Target, a glutathione peroxidase from Rhodospirillales: MPELRRRMVAGGLLGSLAAAPAVADPTAFDFGFEALEGGALPLSEFRGRVLLVVNTASFCGFTPQYAALQRLHDRYTERGLVVVGVPSEDFNQESGDARRVREFCDTMFGITFPMAGLTHVRGPGAHPFFAWAARRAGPVRWNFHKYLVARDGMHVAGFTSHIPPDAPEVLRLLHTKLSATA

Starting nanobody: QVQLVESVGGLVQPGDSLRLSCAASGPTFDTYIMAWFRQVPGKEREFVSHIWGNGFEYYADSVEGRFTISRDSAKRTVYLQMNTLAPEDTAAYYCAAVRLYRDDGGTFSFSPSWGQGTLVTVSS

A model of the two together, with the target as the first chain:
């Protein structure tokens, strides 16, 4: 490998005038959020896990899906699932106060999976994770859109709001991704 | 201001059924999220079931398939039918109603109202 690296460096010197190196596309684990309770929530802490990232709201017709999300967390965490809830005001059905969001989640659903702080999830101002996921699996169009991310952090499937997180099609793909070796 | 009154609970045997009811006062019963919670002494209050104004019903995993929530708008009452009761179902059961508010900044807020609770004991 040293001689191959020397050849690449020499080739790179000849080619450096012709091309800039492409930066590898990020994986999901290259992103991070602010945590709902304050501090950082880097997704790199979950490297090698299957992620279920869901934009949420407290006052939506789909808000009862929190119960199914908590059940998935309870059942699959030890098999490698991480559920990440991402509250957003983008659809005007969430509190702008993170303490009220935390109180609602705790009181009504007993949520124990990681929660981000209030985040933009669509459009030009979307958080980088959501912009990245939208290019791969379609954009968030309403509350409780789900992105299921494989252990490699690169393969993403999207599920729209009306598909419960424990729907048979979601569970089939979840079981496939959980069974995959990192 | 909503007031919630739960029915009397009881002492039952494993495998028995029990139906709890919760009468709610207030002019807009159908707009509340109605819920049941339970609390074992020394533990945090835990979610049992919700019923939403659009008819969605949600259940904790520990009770799904055994418990059923329902509402009767004419009687302004929410029910919890508890079947196949086990000793781990022993708890104080609370009815809750969640009303949505807009604060002075126009931001959505919520405030749960709680009943006094009713004790259900399943003998071990």
């Amino acid at each position: 490998m040293p001689e191959l690296r020397r050849r690449m460096v020499a080739g790179g010197l000849l080619g450096s005038l012709a091309a800039a190196p492409a930066v590898a596309d990020p994986t999901a684990f290259d992103f991070g959020f602010e945590a709902l309770e304050g501090g950082a929530l880097p997704l790199s802490e979950f490297r090698g896990r299957v992620l279920l990232v869901v934009n949420t709201a407290s006052f939506c017709g789909f808000t009862p899906q929190y119960a199914a999300l908590q059940r998935l967390h309870d059942r699959y965490t030890e098999r490698g699932l991480v559920v990440v809830g991402v509250p957003s005001e983008d659809f005007n059905q969430e509190s702008g106060d993170a303490r009220r969001v935390r109180e609602f989640c705790d009181t009504m659903f007993g949520i124990t999976f990681p929660m981000a702080g209030l985040t933009h999830v669509r459009g030009p101002g979307a958080h980088p994770f959501f912009a990245w996921a939208a290019r791969r699996a379609g954009p968030v169009r309403w509350n409780f859109h789900k992105y299921l991310v494989a252990r490699d952090g690169m393969h993403v499937a999207g599920f729209t709001s009306h598909i419960p997180p424990d729907a048979p099609e979601v569970l089939r793909l979840l079981h496939t991704k959980l069974s995959a070796t990192a | 201001q909503v007031q919630l009154v739960e029915s009397v609970g009881g002492l039952v045997q494993p495998g028995d059924s029990l139906r709890l009811s919760c009468a709610a006062s207030g002019p807009t019963f159908d707009t509340y999220i109605m819920a049941w919670f339970r609390q074992v002494p020394g533990k945090e209050r835990e979610f049992v079931s919700h019923i939403w104004g659009n008819g969605f019903e949600y259940y904790a995993d520990s009770v799904e398939g055994r418990f059923t929530i329902s509402r009767d708008s004419a009687k302004r009452t929410v029910y919890l039918q508890m079947n196949t009761l086990a000793p781990e179902d022993t708890a104080a059961y609370y009815c809750a109603a969640v009303r949505l508010y807009r604060d002075d900044g126009g931001t959505f807020s919520f405030s749960p109202s709680w009943g006094q609770g009713t004790l259900v004991t399943v003998s071990s």

The target site combined helical residues (Thr63, Pro64, Ala67, Arg100, Glu103, Phe104 and Thr107 to Phe109) with loops (Ser58 to Gly61, Asn92 to Gly96, and Gly110). The starting design had no reliable placement on the target. All structures and outcomes here are a model's predictions, unverified by measurement. Numbering runs sequentially along each chain, and mutations are always in the binder.

## Variant 1: N54I+F108E+S109G

These mutations changed CDR2 and CDR3 of the starting design, which had no dependable contacts. We would expect the variant to bind more weakly than the start. It also lacked a settled pose, leaving the cause unclear.

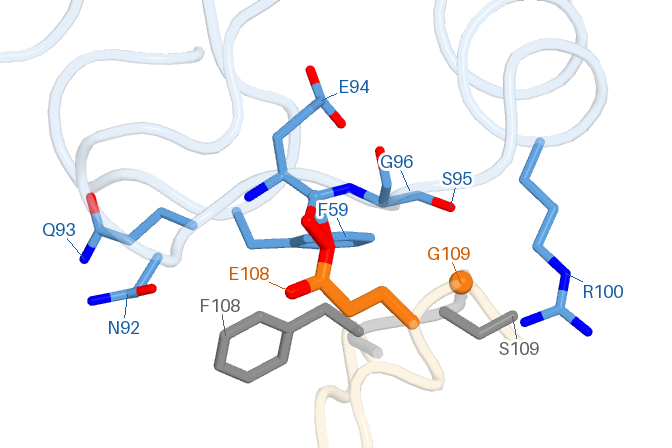
F108E and S109G near target Phe59, Asn92 and Arg100, with old side chains gray, new ones orange and target residues blue. Dashes in these pictures mark polar contacts in a single prediction; the text follows the consensus of the predictions, so the two can differ.

## Variant 2: F110I

The binder's Phe110, in CDR3 and without known partners, became a branched aliphatic residue. Modelling suggested poorer binding. No reliable pose emerged to explain why.

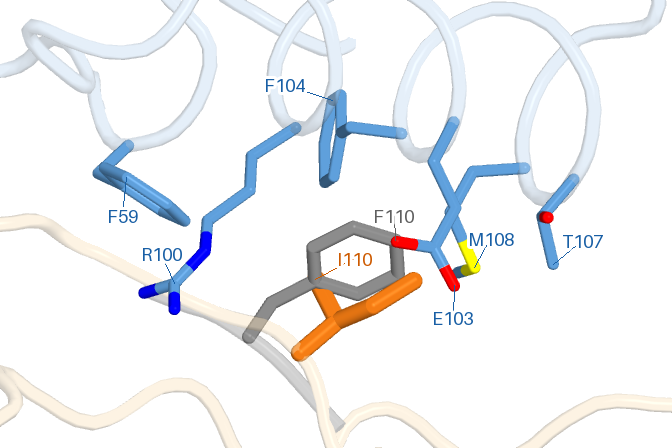
F110I near target Phe59, Arg100 and Phe104.

## Variant 3: F110T

The same phenylalanine became a small, polar threonine. Predicted affinity was compromised, and placement stayed uncertain. Both smaller replacements had lost ground, hinting that this position needed bulk or a ring.

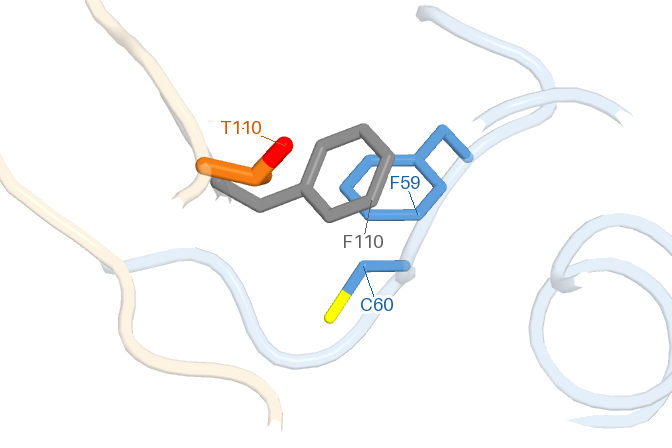
F110T near target Phe59 and Cys60, with the old binder laid onto the new pose.

## Variant 4: N54G+D103P+F108Y

These mutations touched CDR2 and CDR3, still without established contacts. Computed binding trailed that of the start. With no trustworthy pose, the loss could not be traced, and the starting design stayed in place.

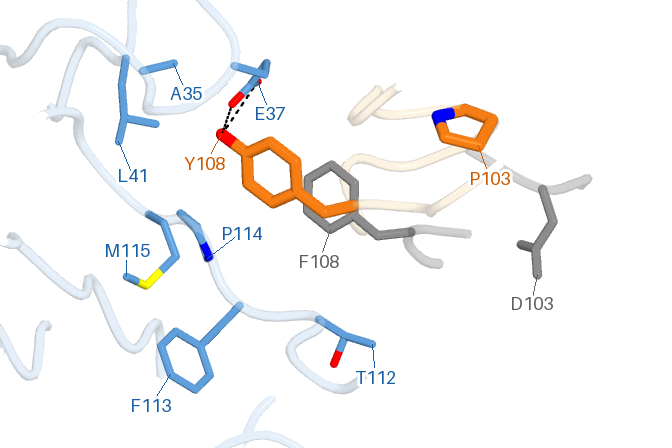
F108Y and D103P near target Glu37, Phe113 and Pro114, with the old binder laid onto the new pose.

## Variant 5: Y58R+S109D+F110W

This variant put a positive charge in CDR2 and an acid and a larger ring in CDR3, at positions without known partners. It was predicted to bind more strongly and became the best design so far.

A definite pose appeared. The binder's Arg58 lay against target Ala67 and Phe109 and hydrogen-bonded to the backbone of target Met108 and Phe109. Binder Asp109 formed a salt bridge with target Arg100. Binder Trp110 packed against target Phe59, Arg100, Glu103, Phe104 and Thr107, with backbone hydrogen bonding to Arg100. A broad ring and complementary polar groups plausibly anchored the loops, though no mutation could be credited alone.

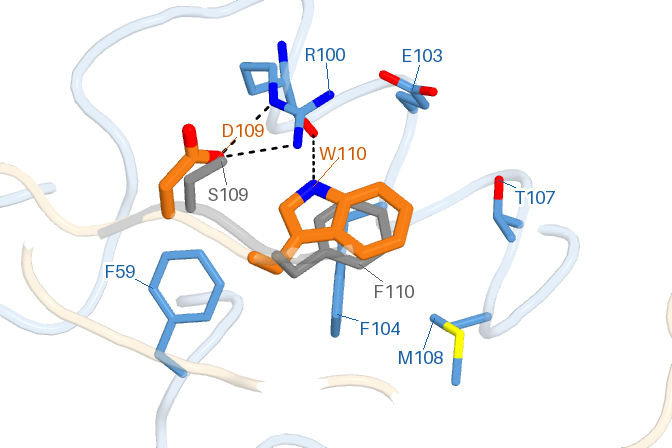
F110W and S109D near target Phe59, Arg100, Glu103 and Phe104.

## Variant 6: I33L

The binder's Ile33, in CDR1, rested on target Met108. Changing it to leucine sharply weakened predicted binding, and the pose became unreliable. The two residues are isomers, so shape, perhaps isoleucine's branching near the backbone, seemed to matter beyond hydrophobicity.

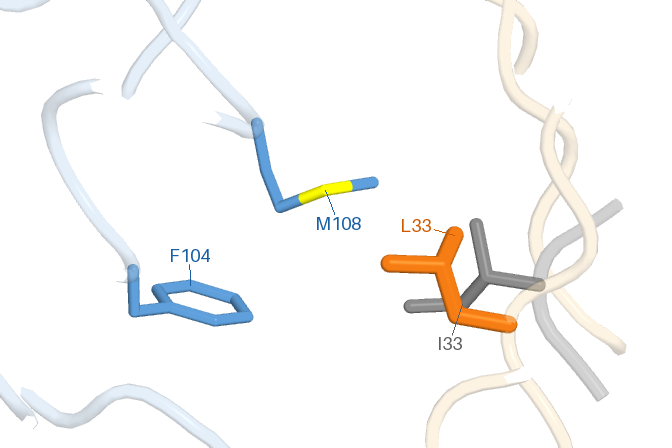
I33L near target Phe104 and Met108.

## Variant 7: W52R+F108M+D109I

The binder's Trp52 touched target Thr63, Pro64 and Phe109, its Phe108 touched target Phe59, Asn92 and Gln93, and its Asp109 paired with target Arg100. We would expect far weaker binding from this variant. It had no settled placement. Removing the salt bridge and bringing a charge to a largely nonpolar patch were both plausible causes.

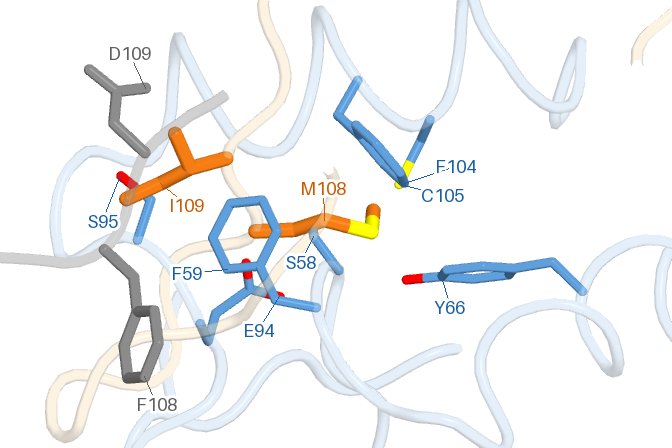
F108M and D109I near target Phe59, Glu94 and Phe104, with the variant laid onto the earlier design's pose.

## Variant 8: T107K

The binder's Thr107, in CDR3, had no consistent partner. Modelling the lysine suggested better binding, and it was carried forward. It only grazed target Glu89 and Gly96, so a loose attraction to the glutamate may have helped. Elsewhere, binder Asp61 no longer sat near the like-charged target Asp74.

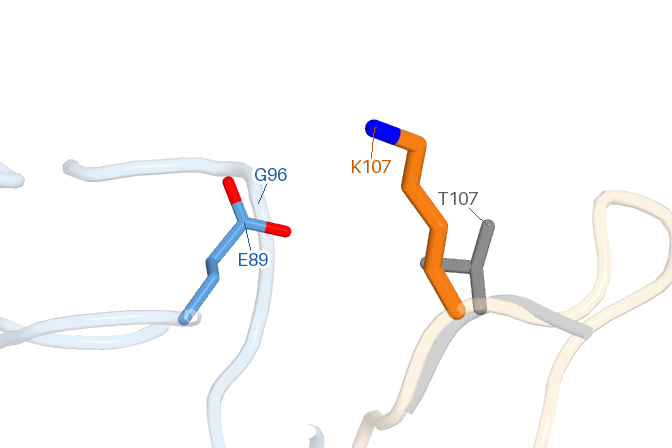
T107K near target Glu89 and Gly96.

## Variant 9: L100H+K107S+F108D+D109E

In the binder's CDR3, Leu100 and Phe108 lay on target Phe59, Lys107 brushed target Glu89, and Asp109 paired with target Arg100. Predicted affinity was severely compromised, and no dependable pose remained. Putting acid in place of a ring beside target Glu94 may have caused repulsion, but the mutations could not be separated.

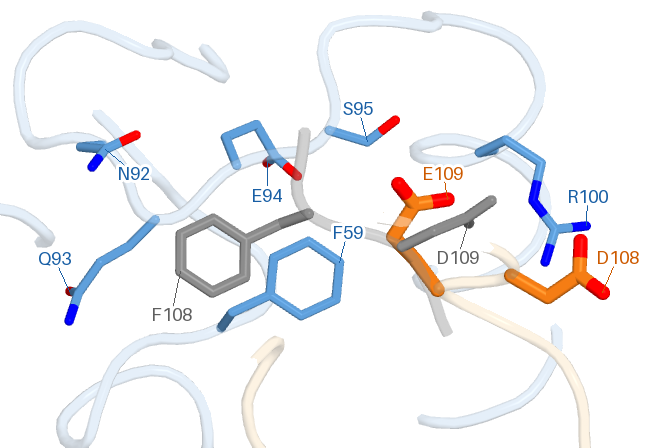
F108D and D109E near target Phe59, Glu94 and Arg100, with the variant laid onto the earlier design's pose.

## Variant 10: F56S+F108N+P112I

The binder's Phe56 touched target Pro64, its Phe108 covered target Phe59 and Asn92 to Glu94, and its Pro112 had no regular partner. Computed binding far surpassed that of the best design so far, and all three mutations were kept.

Binder Ser56 still touched Pro64, while Ile112 made no lasting contact. Binder Asn108 stayed against Phe59 and added hydrogen bonds to target Asn92 and the backbone of Asn92 and Glu94. Binder Asn54 also gained a bond to the target's Gly61 backbone. A neutral amide probably suited the polar loop better than a ring, although F108N was never tested alone.

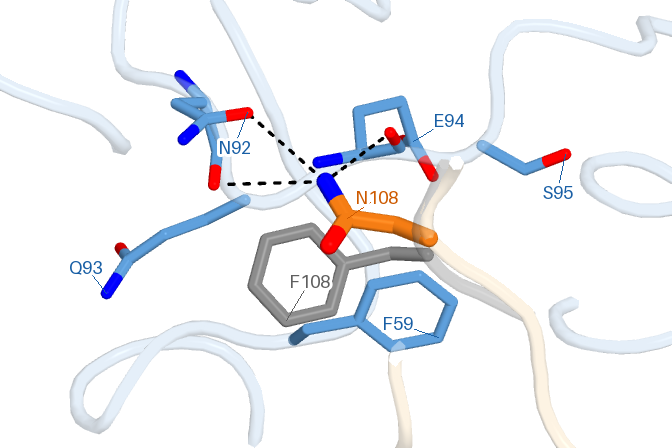
F108N near target Phe59, Asn92 and Glu94.

## Variant 11: T31N

The binder's Thr31, in CDR1, made no steady contact. This variant was predicted to bind about as strongly as the best design so far and was not adopted. The asparagine found no partner either, consistent with a position outside the interface.

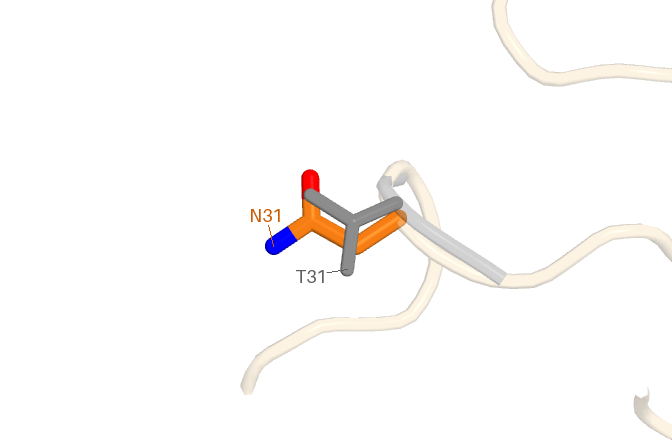
T31N, with no target residue close enough to draw.

## Variant 12: W52V+G53S+E57T+D104S

Of these binder residues, only Trp52 consistently touched the target, at Thr63, Pro64, Phe104 and Phe109. The combination strengthened predicted binding and became the best design so far.

Binder Val52 merely skimmed Pro64, and the other new residues stayed clear. However, binder Tyr32 now packed against target Phe59 and Phe104 and hydrogen-bonded to the target's Ser58 backbone. Removing the bulky tryptophan may have let the tyrosine settle in, outweighing the loss of binder Asn108's bond to target Glu94.

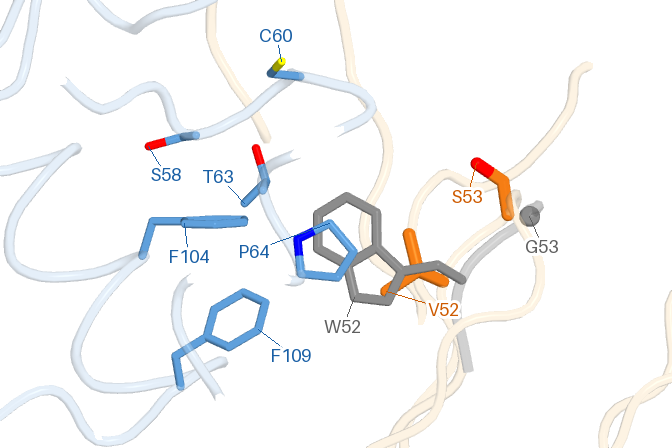
W52V and G53S near target Ser58, Pro64, Phe104 and Phe109.

## Variant 13: V52W+R58Y+N108K+W110F

The binder's Val52 skimmed target Pro64, its Arg58 bonded to the target backbone at Met108 and Phe109, its Asn108 bonded to target Asn92, and its Trp110 lay between target Phe59 and the Arg100 helix. We would expect much weaker binding for this variant.

Binder Trp52 and Tyr58 both met Pro64, and Phe110 kept most of the tryptophan's contacts. The hydrogen bonds from binder positions 58 and 108 disappeared, as did Tyr32's contacts. These losses probably outweighed a new salt bridge from binder Glu64 to target Arg71.

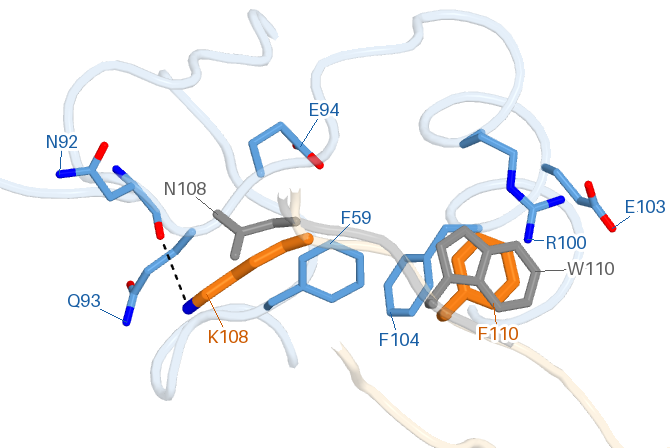
W110F and N108K near target Phe59, Asn92, Arg100 and Phe104.

## Variant 14: Y32W+S56L+R58S+N108K

The binder's Tyr32 engaged target Ser58, Phe59 and Phe104, and its Ser56 touched target Pro64, while its Arg58 and Asn108 supplied the hydrogen bonds just described. Modelling suggested poorer binding.

Binder Trp32 touched target Phe59 and Cys60 but lost the Ser58 bond, and Leu56 moved to target Phe62. Binder Ser58 lacked arginine's backbone bonds, while Lys108 kept only the backbone bond to Asn92. New salt bridges to target Arg71 and Arg75 apparently could not compensate.

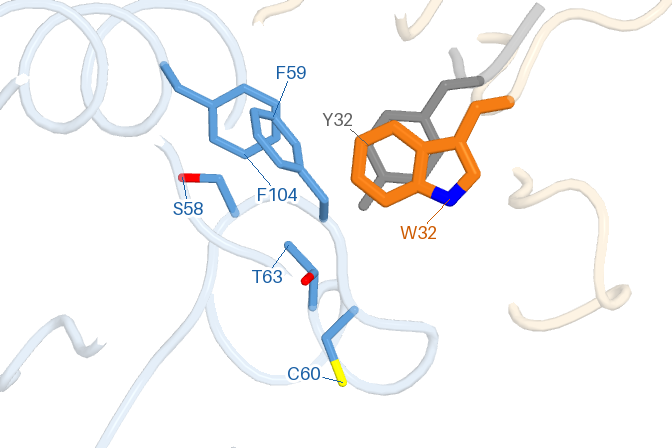
Y32W near target Ser58, Phe59, Cys60 and Phe104.

## Variant 15: V52W+R58Y+N108K

These mutations again replaced the binder residues facing target Pro64, Met108, Phe109 and Asn92, this time leaving binder Trp110. Predicted affinity was heavily compromised. The pose shifted, binder Tyr58 made none of arginine's bonds, and binder Tyr32 disengaged. Binder Lys108 bonded to Asn92 only through the target backbone. A large drop therefore did not require W110F.

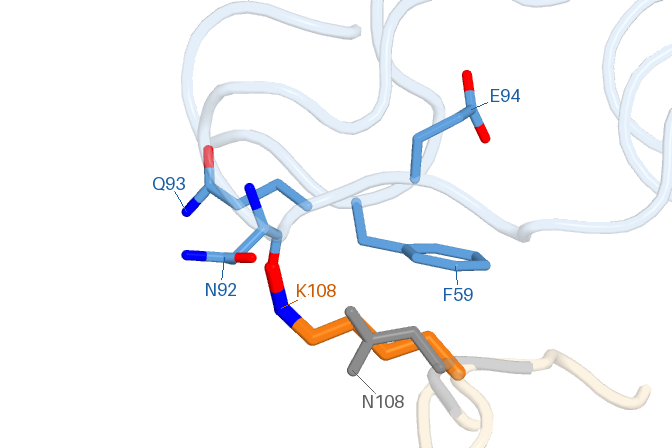
N108K near target Phe59, Asn92, Gln93 and Glu94.

## Variant 16: H50Y+R58V+R102Y+W110L

The binder's His50 and Arg58 both bonded to the target's Met108 backbone, its Arg102 brushed target Asn92, and its Trp110 lay along the Arg100 helix. Computed binding fell far behind the best design so far, with no reliable pose. Disturbing several anchors at once was the likely cause.

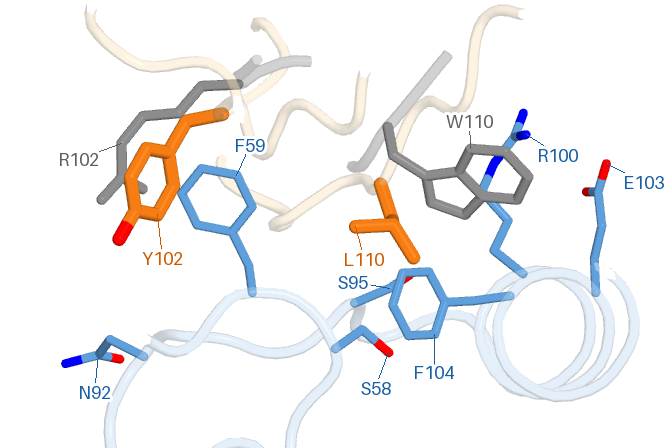
W110L and R102Y near target Phe59, Asn92, Arg100 and Phe104.

## Variant 17: V52W+R58Y+G105S

The binder's Val52 and Arg58 faced target Pro64 and Phe109, respectively, while its Gly105 had no steady partner. This variant was predicted to bind more weakly.

Binder Trp52 met target Thr63 and Pro64, Tyr58 met target Pro64 and Ala67, and Ser105 stayed clear. Binder Tyr32 disengaged, as in every V52W variant, supporting the idea of crowding. The drop was milder than in variant 15, possibly because binder Asn108 remained.

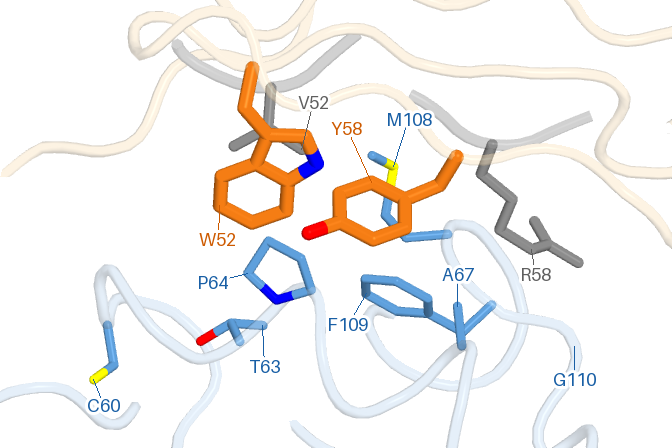
R58Y and V52W near target Thr63, Pro64, Ala67 and Phe109.

## The resulting design

Variant 12 was the best overall, with a confidently modelled interface and far stronger predicted binding than the start. It carried Y58R+S109D+F110W, T107K, F56S+F108N+P112I and W52V+G53S+E57T+D104S.

Final sequence: QVQLVESVGGLVQPGDSLRLSCAASGPTFDTYIMAWFRQVPGKEREFVSHIVSNGSTRYADSVEGRFTISRDSAKRTVYLQMNTLAPEDTAAYYCAAVRLYRDSGGKNDWSISWGQGTLVTVSS

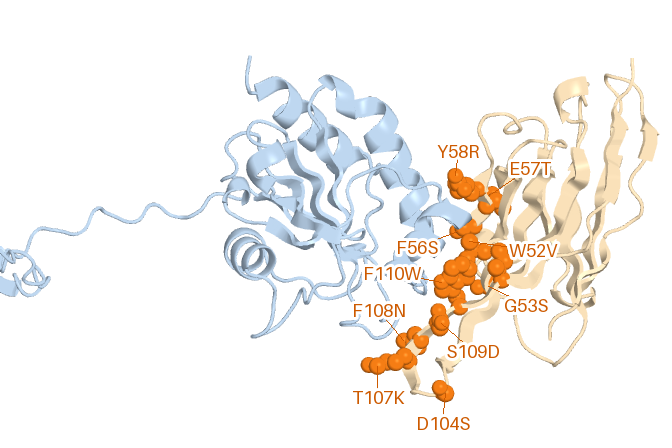
The final complex, with the target pale blue, the binder pale orange and side chains that differ from the start as orange spheres.

## What this target wants

The predictions favored nonpolar cover over target Phe59, Phe104 and Met108, supplied by the binder's Tyr32, Ile33, Phe37, Val98, Leu100 and Trp110. Around it they favored well-placed polar groups: binder His50 and Arg58 for the backbone at target Met108 and Phe109, Asp109 for target Arg100, Asn108 for target Asn92, and Tyr32 and Asn54 for the backbone of target Ser58 and Gly61. Smaller residues at binder positions 52 and 56 and lysine at 107 accompanied gains.

The predictions disfavored leucine at binder position 33 and nonaromatic residues at 110. Variants that replaced binder Arg58 or Asp109, put a charge at 108 or restored Trp52 also fared worse, though always with other mutations present. New contacts toward target Arg71 never made up for losses at the central site.